# A nanobody against an XRE family transcriptional regulator

The surface covered by this nanobody lay across several helices and two short loops of an XRE family transcriptional regulator from Pseudomonadota. It combined acidic side chains, exposed backbone groups, aromatic patches and a lysine.

Target sequence: MKNKRRSFGKILRQIRVQSGFTQEALGLESGIDRSYISLIERGESSPTLDTILQLCTALDISLSYLAAKYESEMQQE

Starting nanobody sequence: QVQLVESGGGLVQPRGSLRLSCAASGFAVSEAPMSWYRQAPGKEREMVSTILSRNGRTNYSDSVKGRFTISRDNAKNTVYLHMNSLKPEDTAVYYCNARVGIDDPWGQGTQVTVSS

Here is the predicted structure of the unmutated complex.
Amino acid sequence: MKNKRRSFGKILRQIRVQSGFTQEALGLESGIDRSYISLIERGESSPTLDTILQLCTALDISLSYLAAKYESEMQQE
Amino acid sequence: QVQLVESGGGLVQPRGSLRLSCAASGFAVSEAPMSWYRQAPGKEREMVSTILSRNGRTNYSDSVKGRFTISRDNAKNTVYLHMNSLKPEDTAVYYCNARVGIDDPWGQGTQVTVSS
Repeated sequence: MKNKRRSFGKILRQIRVQSGFTQEALGLESGIDRSYISLIERGESSPTLDTILQLCTALDISLSYLAAKYESEMQQE
Repeated sequence: QVQLVESGGGLVQPRGSLRLSCAASGFAVSEAPMSWYRQAPGKEREMVSTILSRNGRTNYSDSVKGRFTISRDNAKNTVYLHMNSLKPEDTAVYYCNARVGIDDPWGQGTQVTVSS
């Protein structure tokens, strides 16, 4: 459970930084509370599907792109 | 087949300007987020600027805000990085990146050298 959340949080953080967003700016763009984004990135909360879709829209990525990055991160070497 | 080709690098004096180009093929630059990254010798590759496809939003790293501008020309299928007020610490290989498909294609890079 924690490894799955940590891997997702790591990937979300990477994509956010690649897009040039702070957590606050991503929160404003996505409508998701900044503190919730922080919890997700640290692996301390599991986002709902609605939250994931809002983040994808703000980051200008597809759900399939995010899923592929997550699956690659979950794979050990 | 997706390709990205960077150009426009060179040697420039401090406080000078350059325009980098990233010519894309195999996809439309209007349909994917496009980013510029740079990598100085011995350092990790770092994000410089991103332009999003959905609304054309531009984002910049703090180190280049106010000095660099990203833009795109959909008719030429090209993304630009306009660099002003260049400093020696901007010396790096600059890479273009697109978040298209599952793979994030990269160009081969263009060298920018700002004399000290």

All structures and effects described here are computed predictions that have not been verified by experiment. Residues are numbered sequentially along each chain, without an antibody numbering scheme. Every mutation was made in the nanobody, and each trial was compared with the parent sequence, the best design up to that point.

## Trial 1: P33H and R54G

P33 in CDR1 rested against target D60. R54 in CDR2 formed a salt bridge with target E29 and made hydrogen bonds and packing contacts with target T57 and D60. Together, P33H and R54G were predicted to impair binding and were discarded. The variant could not be placed reliably. Losing arginine from an acidic patch was a plausible cause, although the bulkier histidine may have contributed.

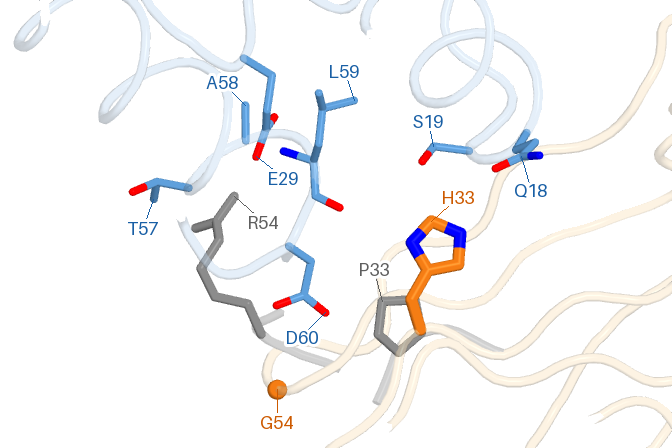
R54G and P33H, laid onto the earlier design's pose near target E29, T57 and D60, with old side chains gray, new ones orange and target residues blue. Dashes in these pictures mark polar contacts in a single prediction; only those that persist from model to model count as bonds in the text.

## Trial 2: L52I and N59Y

In CDR2, L52 lay against target F21 and D60, while N59 hydrogen-bonded to the backbone of target S19 and touched G20. The pair L52I and N59Y was expected to reduce affinity and was dropped. No dependable binding arrangement emerged. Isoleucine branches closer to the backbone than leucine, and tyrosine lacks asparagine's short amide, so either could have spoiled the fit.

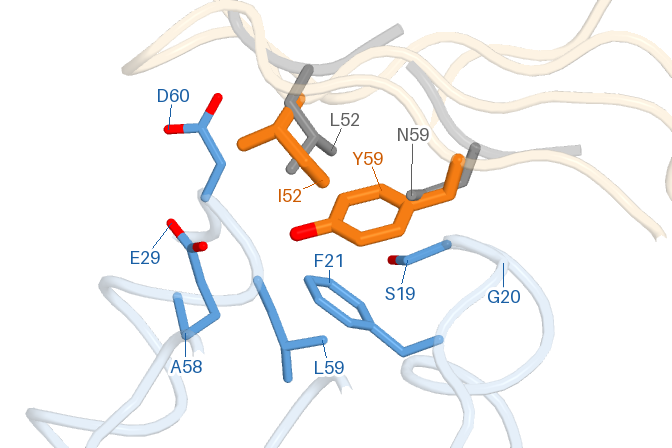
L52I and N59Y near target S19, G20, F21 and D60.

## Trial 3: P33A

P33A replaced the CDR1 proline that touched target D60. Predicted binding was essentially unchanged, and the parent sequence stayed. Alanine made no consistent target contact, which suggested that the proline ring contributed little.

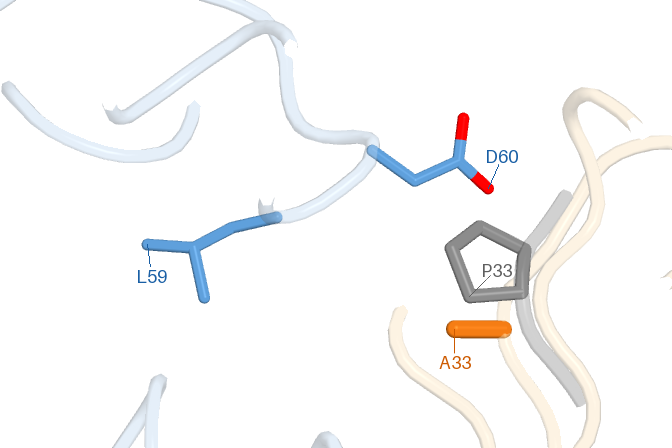
P33A beside target L59 and D60.

## Trial 4: N55F and I102F

N55F removed a CDR2 hydrogen bond to target E29, and I102F enlarged a CDR3 residue lying against target A68. Expected affinity stayed about level, and neither was adopted. F102 reached target Y65 as well as A68, but F55 found no stable partner and nanobody R54 lost its hold on target T57. The gains and losses may have cancelled.

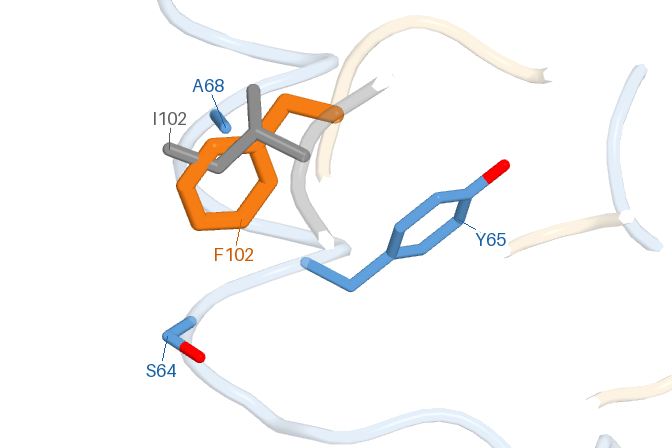
I102F near target S64, Y65 and A68.

## Trial 5: T50Q and R99F

T50 in CDR2 hydrogen-bonded to the backbone of target Q18 and touched S19. R99 in CDR3 hydrogen-bonded to target S19 and leaned on Y65. Introducing T50Q and R99F was predicted to impair binding, so the parent sequence was retained. The complex was too uncertain to interpret. Phenylalanine could not supply arginine's hydrogen bond, and glutamine may have been too long for threonine's place.

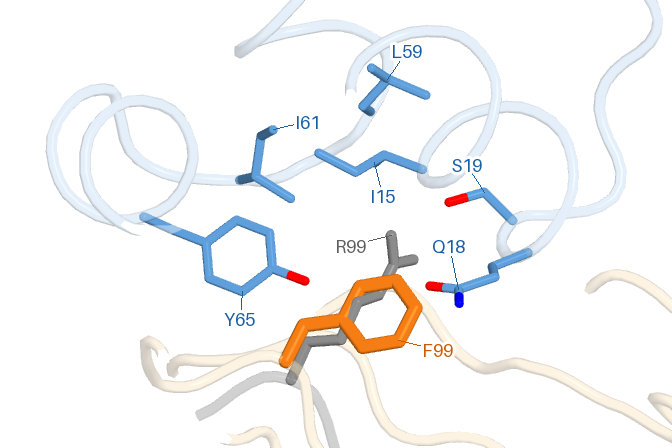
R99F near target Q18, S19, L59 and Y65.

## Trial 6: N59I and D104W

N59I replaced the CDR2 amide bonded to the backbone of target S19. D104W replaced a CDR3 carboxylate that formed a salt bridge with target K69 and both hydrogen-bonded to and lay against Y65. The combination was expected to reduce affinity and was set aside. It gave no credible complex, perhaps because both mutations put largely nonpolar groups opposite polar partners.

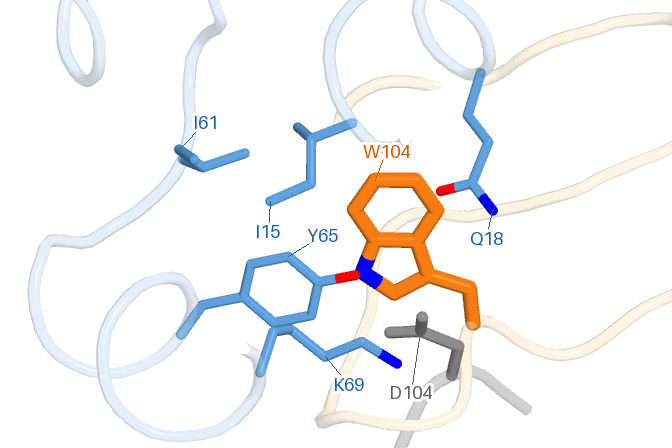
D104W near target Y65 and K69.

## Trial 7: P33A and L52F

P33A shrank the CDR1 residue touching target D60, and L52F enlarged the CDR2 residue against target F21 and D60. This variant was predicted to improve binding and became the parent sequence.

A33 touched target D60, while F52 kept leucine's contacts and extended to target S19 and L59. Nanobody R99 gained a hydrogen bond to the backbone of target L59, and framework Y37 met target Q18, although R54 lost its backbone hydrogen bond to target D60. Since P33A alone had been neutral, the likelier source of the gain was the phenyl ring filling the space between the target's loops.

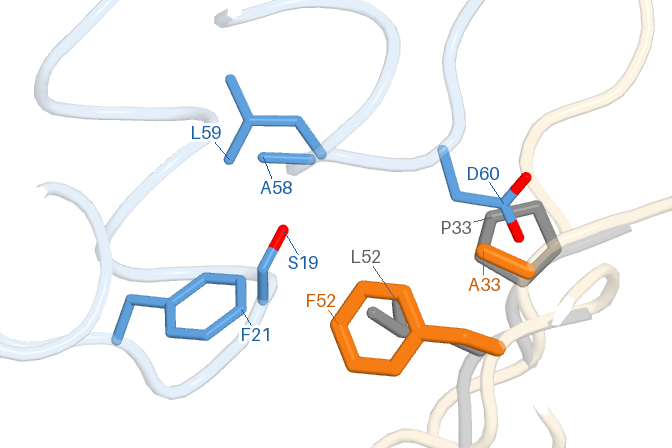
L52F and P33A near target S19, F21, L59 and D60.

## Trial 8: F52Y and R99G

F52Y added a hydroxyl to the CDR2 ring nestled among target S19, F21, L59 and D60. R99G removed the CDR3 side chain that engaged target S19, L59 and Y65. Affinity was expected to be greatly reduced, and both were rejected. No reliable arrangement was found. A buried hydroxyl without a partner, the missing arginine, or both could have been responsible.

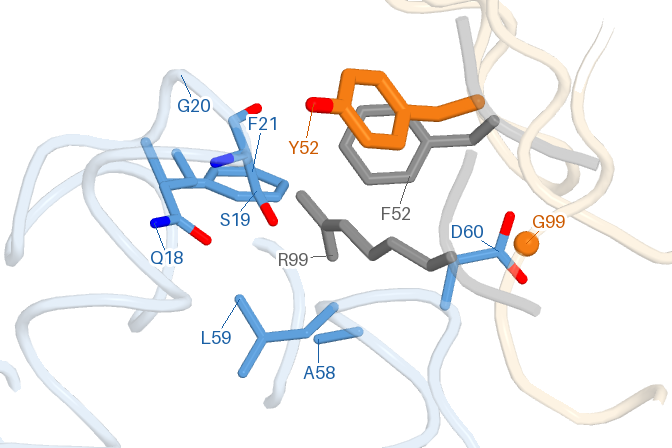
F52Y and R99G near target S19, F21, L59 and D60.

## Trial 9: F52W and N55G

F52W enlarged the same ring between target F21 and L59, and N55G removed a CDR2 side chain that now only grazed target E29. The pair was predicted to impair binding severely and was not kept. Its position on the target was unresolved. Tryptophan may have overfilled the site, though glycine could also have loosened the loop.

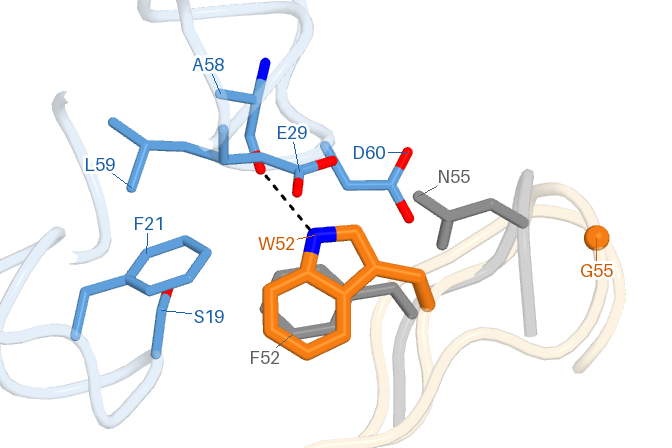
F52W and N55G near target F21, E29, L59 and D60.

## Trial 10: D104E

D104E lengthened by one methylene the CDR3 acid that engaged target Y65 and K69. It was expected to enhance affinity and was carried forward.

E104 preserved the hydrogen bond, packing and salt bridge. Elsewhere, nanobody I102 met target S64 and the A33 backbone bonded to target D60, while some packing against target S19 and E29 was lost. The extra reach probably let CDR3 settle more comfortably while holding the same partners.

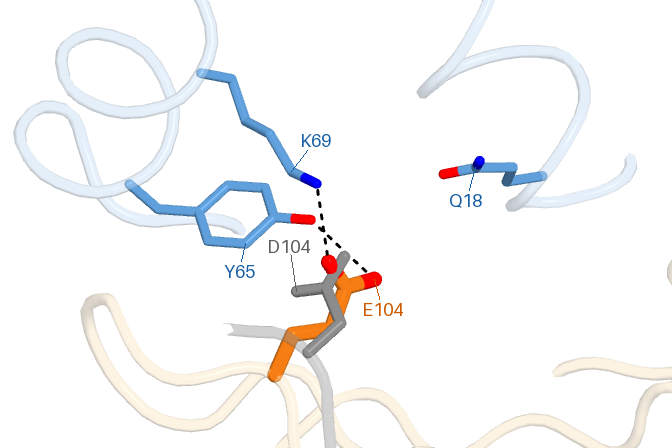
D104E near target Q18, Y65 and K69.

## Trial 11: F52S

F52S put a small polar residue in place of the CDR2 ring touching target S19, F21, L59 and D60. This mutation was predicted to impair binding sharply, and phenylalanine stayed. The variant had no trustworthy placement. Because nothing else had changed, the result pointed directly to position 52, where serine presumably left a nonpolar space unfilled.

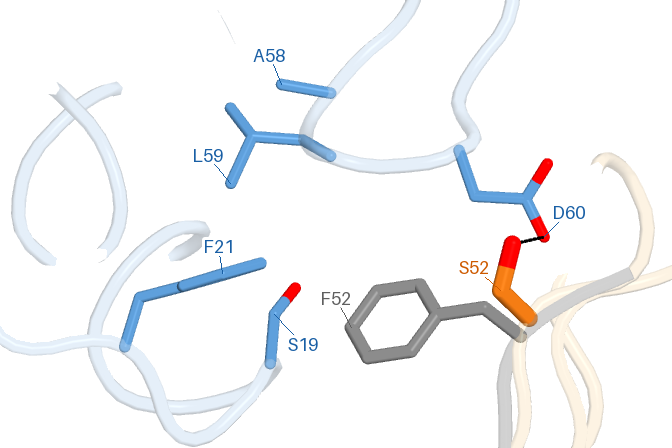
F52S near target S19, F21, L59 and D60.

## Trial 12: S35G and I102S

S35 in CDR1 only brushed target Q18, and I102 in CDR3 lay against target S64. Together, S35G and I102S were predicted to improve binding, and both entered the parent sequence.

G35 made no lasting contact, and S102 still touched target S64. The backbone of nanobody G101 gained a hydrogen bond to target S62, and T50 bonded to the backbone of target S19, while framework M47 left target Q18. Smaller side chains may have allowed a closer approach, but neither mutation was tested alone.

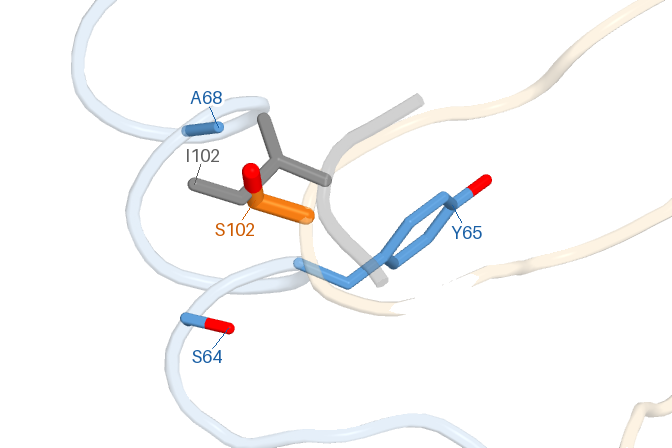
I102S near target S64, Y65 and A68.

## Trial 13: D103L

D103L made nonpolar a CDR3 residue that had only glancing contact with target Y65. Expected affinity scarcely changed, and the parent sequence was kept. Leucine remained just as marginal, apparently too far out to add useful packing.

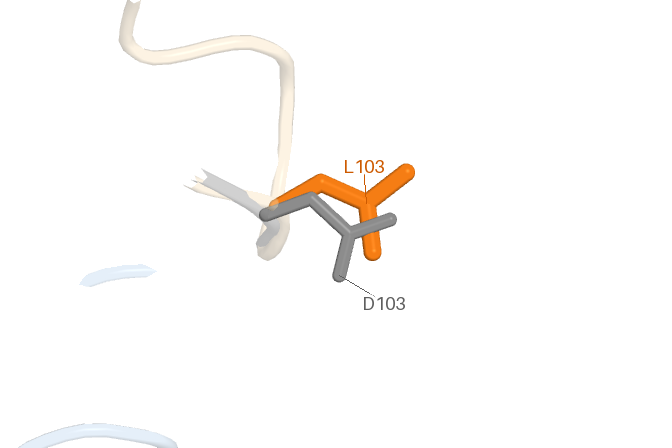
D103L, with no target residue close enough to be drawn.

## Trial 14: S53E and S102E

S53 in CDR2 hydrogen-bonded to target D60 through both backbone and side chain, and S102 in CDR3 touched target S64. The mutations S53E and S102E were expected to reduce affinity and were discarded.

E102 still touched target S64, and nanobody R54 regained a backbone hydrogen bond to target D60. E53 kept its own backbone bond but traded the hydroxyl's bond for a negative charge beside that aspartate. Repulsion was the likeliest explanation, although E102 could not be excluded.

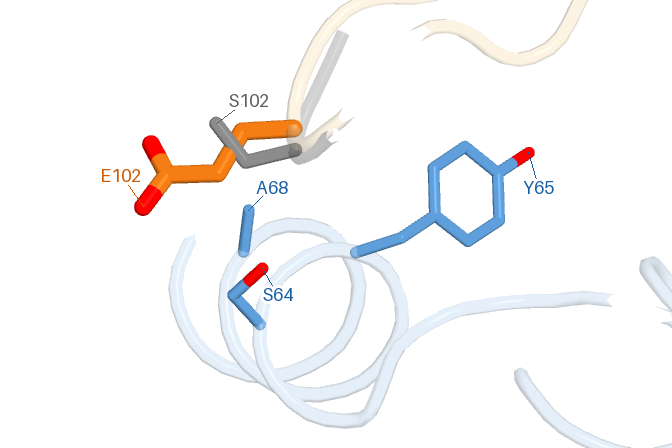
S102E near target S64, Y65 and A68.

## Trial 15: E31S and D103L

E31S altered a CDR1 residue with no regular target contact, and D103L again replaced the CDR3 aspartate skirting target Y65. Predicted binding was much the same, so neither was retained. The new residues were equally peripheral, suggesting that these charges mattered little to the interface.

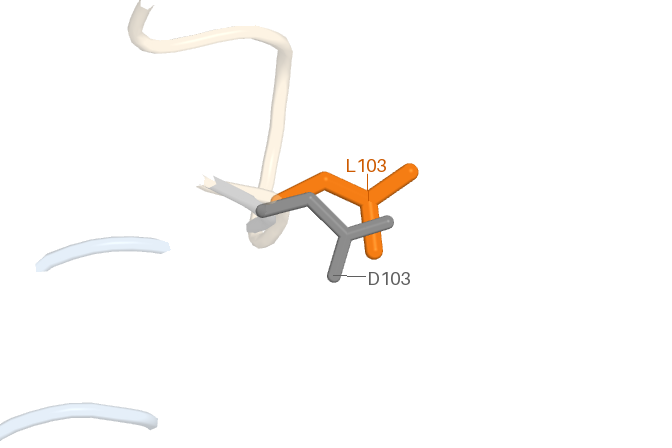
D103L, shown with no target residue within drawing distance.

## Trial 16: E104D

E104D shortened the CDR3 acid that held target Y65 and K69. The reversal was predicted to impair binding, and glutamate stayed. Aspartate kept the hydrogen bond and salt bridge but no longer lay against target Y65. Nanobody G101 and S102 also lost their contacts with target S62 and S64, suggesting that the shorter side chain pulled the loop out of position.

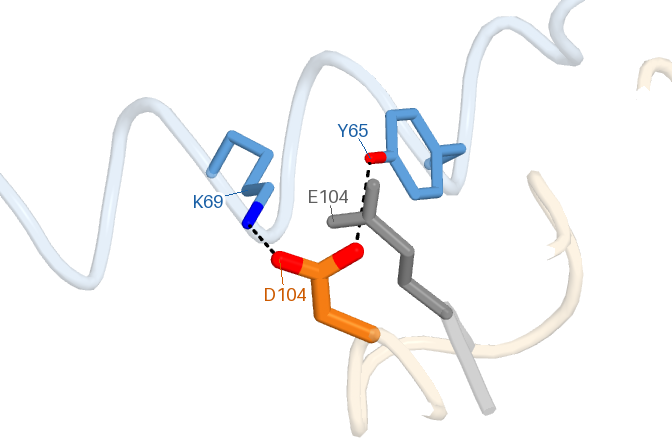
E104D beside target Y65 and K69.

## Trial 17: A28T and E104D

A28T changed a CDR1 residue that had no persistent target contact, while E104D again shortened the partner of target Y65 and K69. The pair was expected to reduce affinity and was not adopted. T28 remained uninvolved. This time D104 kept its packing on target Y65, yet the contacts with target S62 and S64 disappeared again. That recurring loss suggested that glutamate's value lay in positioning its neighbours.

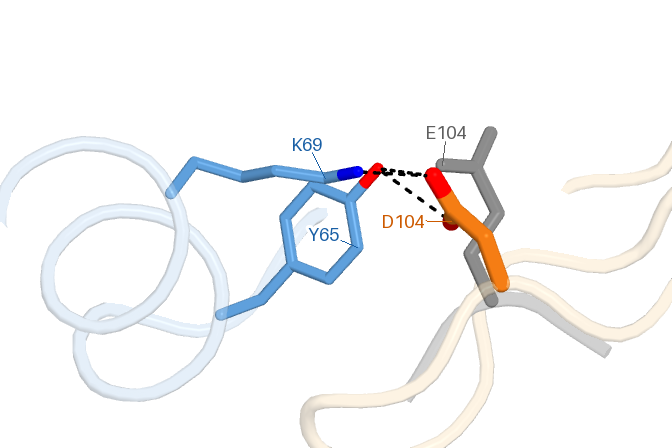
E104D next to target Y65 and K69.

## What this target wants from a binder

The best design came from trial 12 and carried P33A, S35G, L52F, I102S and D104E. It was predicted to bind far better than the starting nanobody, with moderate confidence in the modelled interface.

Final nanobody sequence: QVQLVESGGGLVQPRGSLRLSCAASGFAVSEAAMGWYRQAPGKEREMVSTIFSRNGRTNYSDSVKGRFTISRDNAKNTVYLHMNSLKPEDTAVYYCNARVGSDEPWGQGTQVTVSS

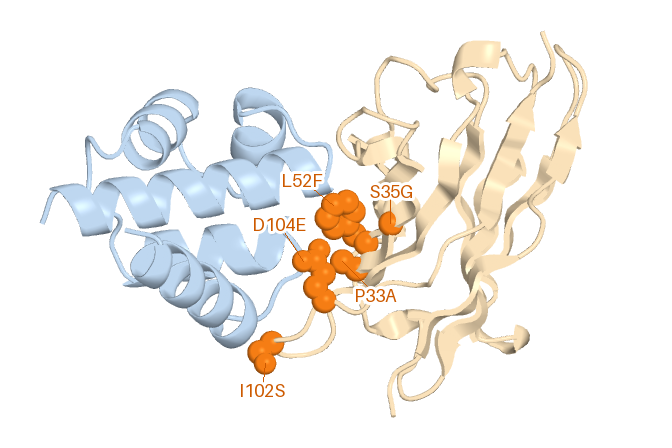
The final complex, with the target pale blue, the nanobody pale orange and side chains that differ from the start as orange spheres.

The predictions favored phenylalanine at nanobody position 52, among target S19, F21, L59 and D60, and glutamate at 104, reaching target Y65 and K69. Single mutations supported both choices. Small residues at 35 and 102 were favored as a pair, while positions 31 and 103 appeared indifferent to the changes tried.

The surrounding polar network was supported only by modelled contacts and paired mutations. Nanobody R54 and R57 offered positive charge to target E29, and S53 offered a hydroxyl to target D60. The short polar T50 and N59 bonded to the backbone of target S19, and the long R99 linked target S19, L59 and Y65.

The predictions argued against serine at 52, aspartate at 104 and, less directly, an acid facing target D60. Variants with tyrosine or tryptophan at 52, or without the arginine at 54 or 99, also fared poorly, though each carried a second mutation. Overall, they favored a well-fitted phenyl ring surrounded by polar side chains matched to the target in both charge and length.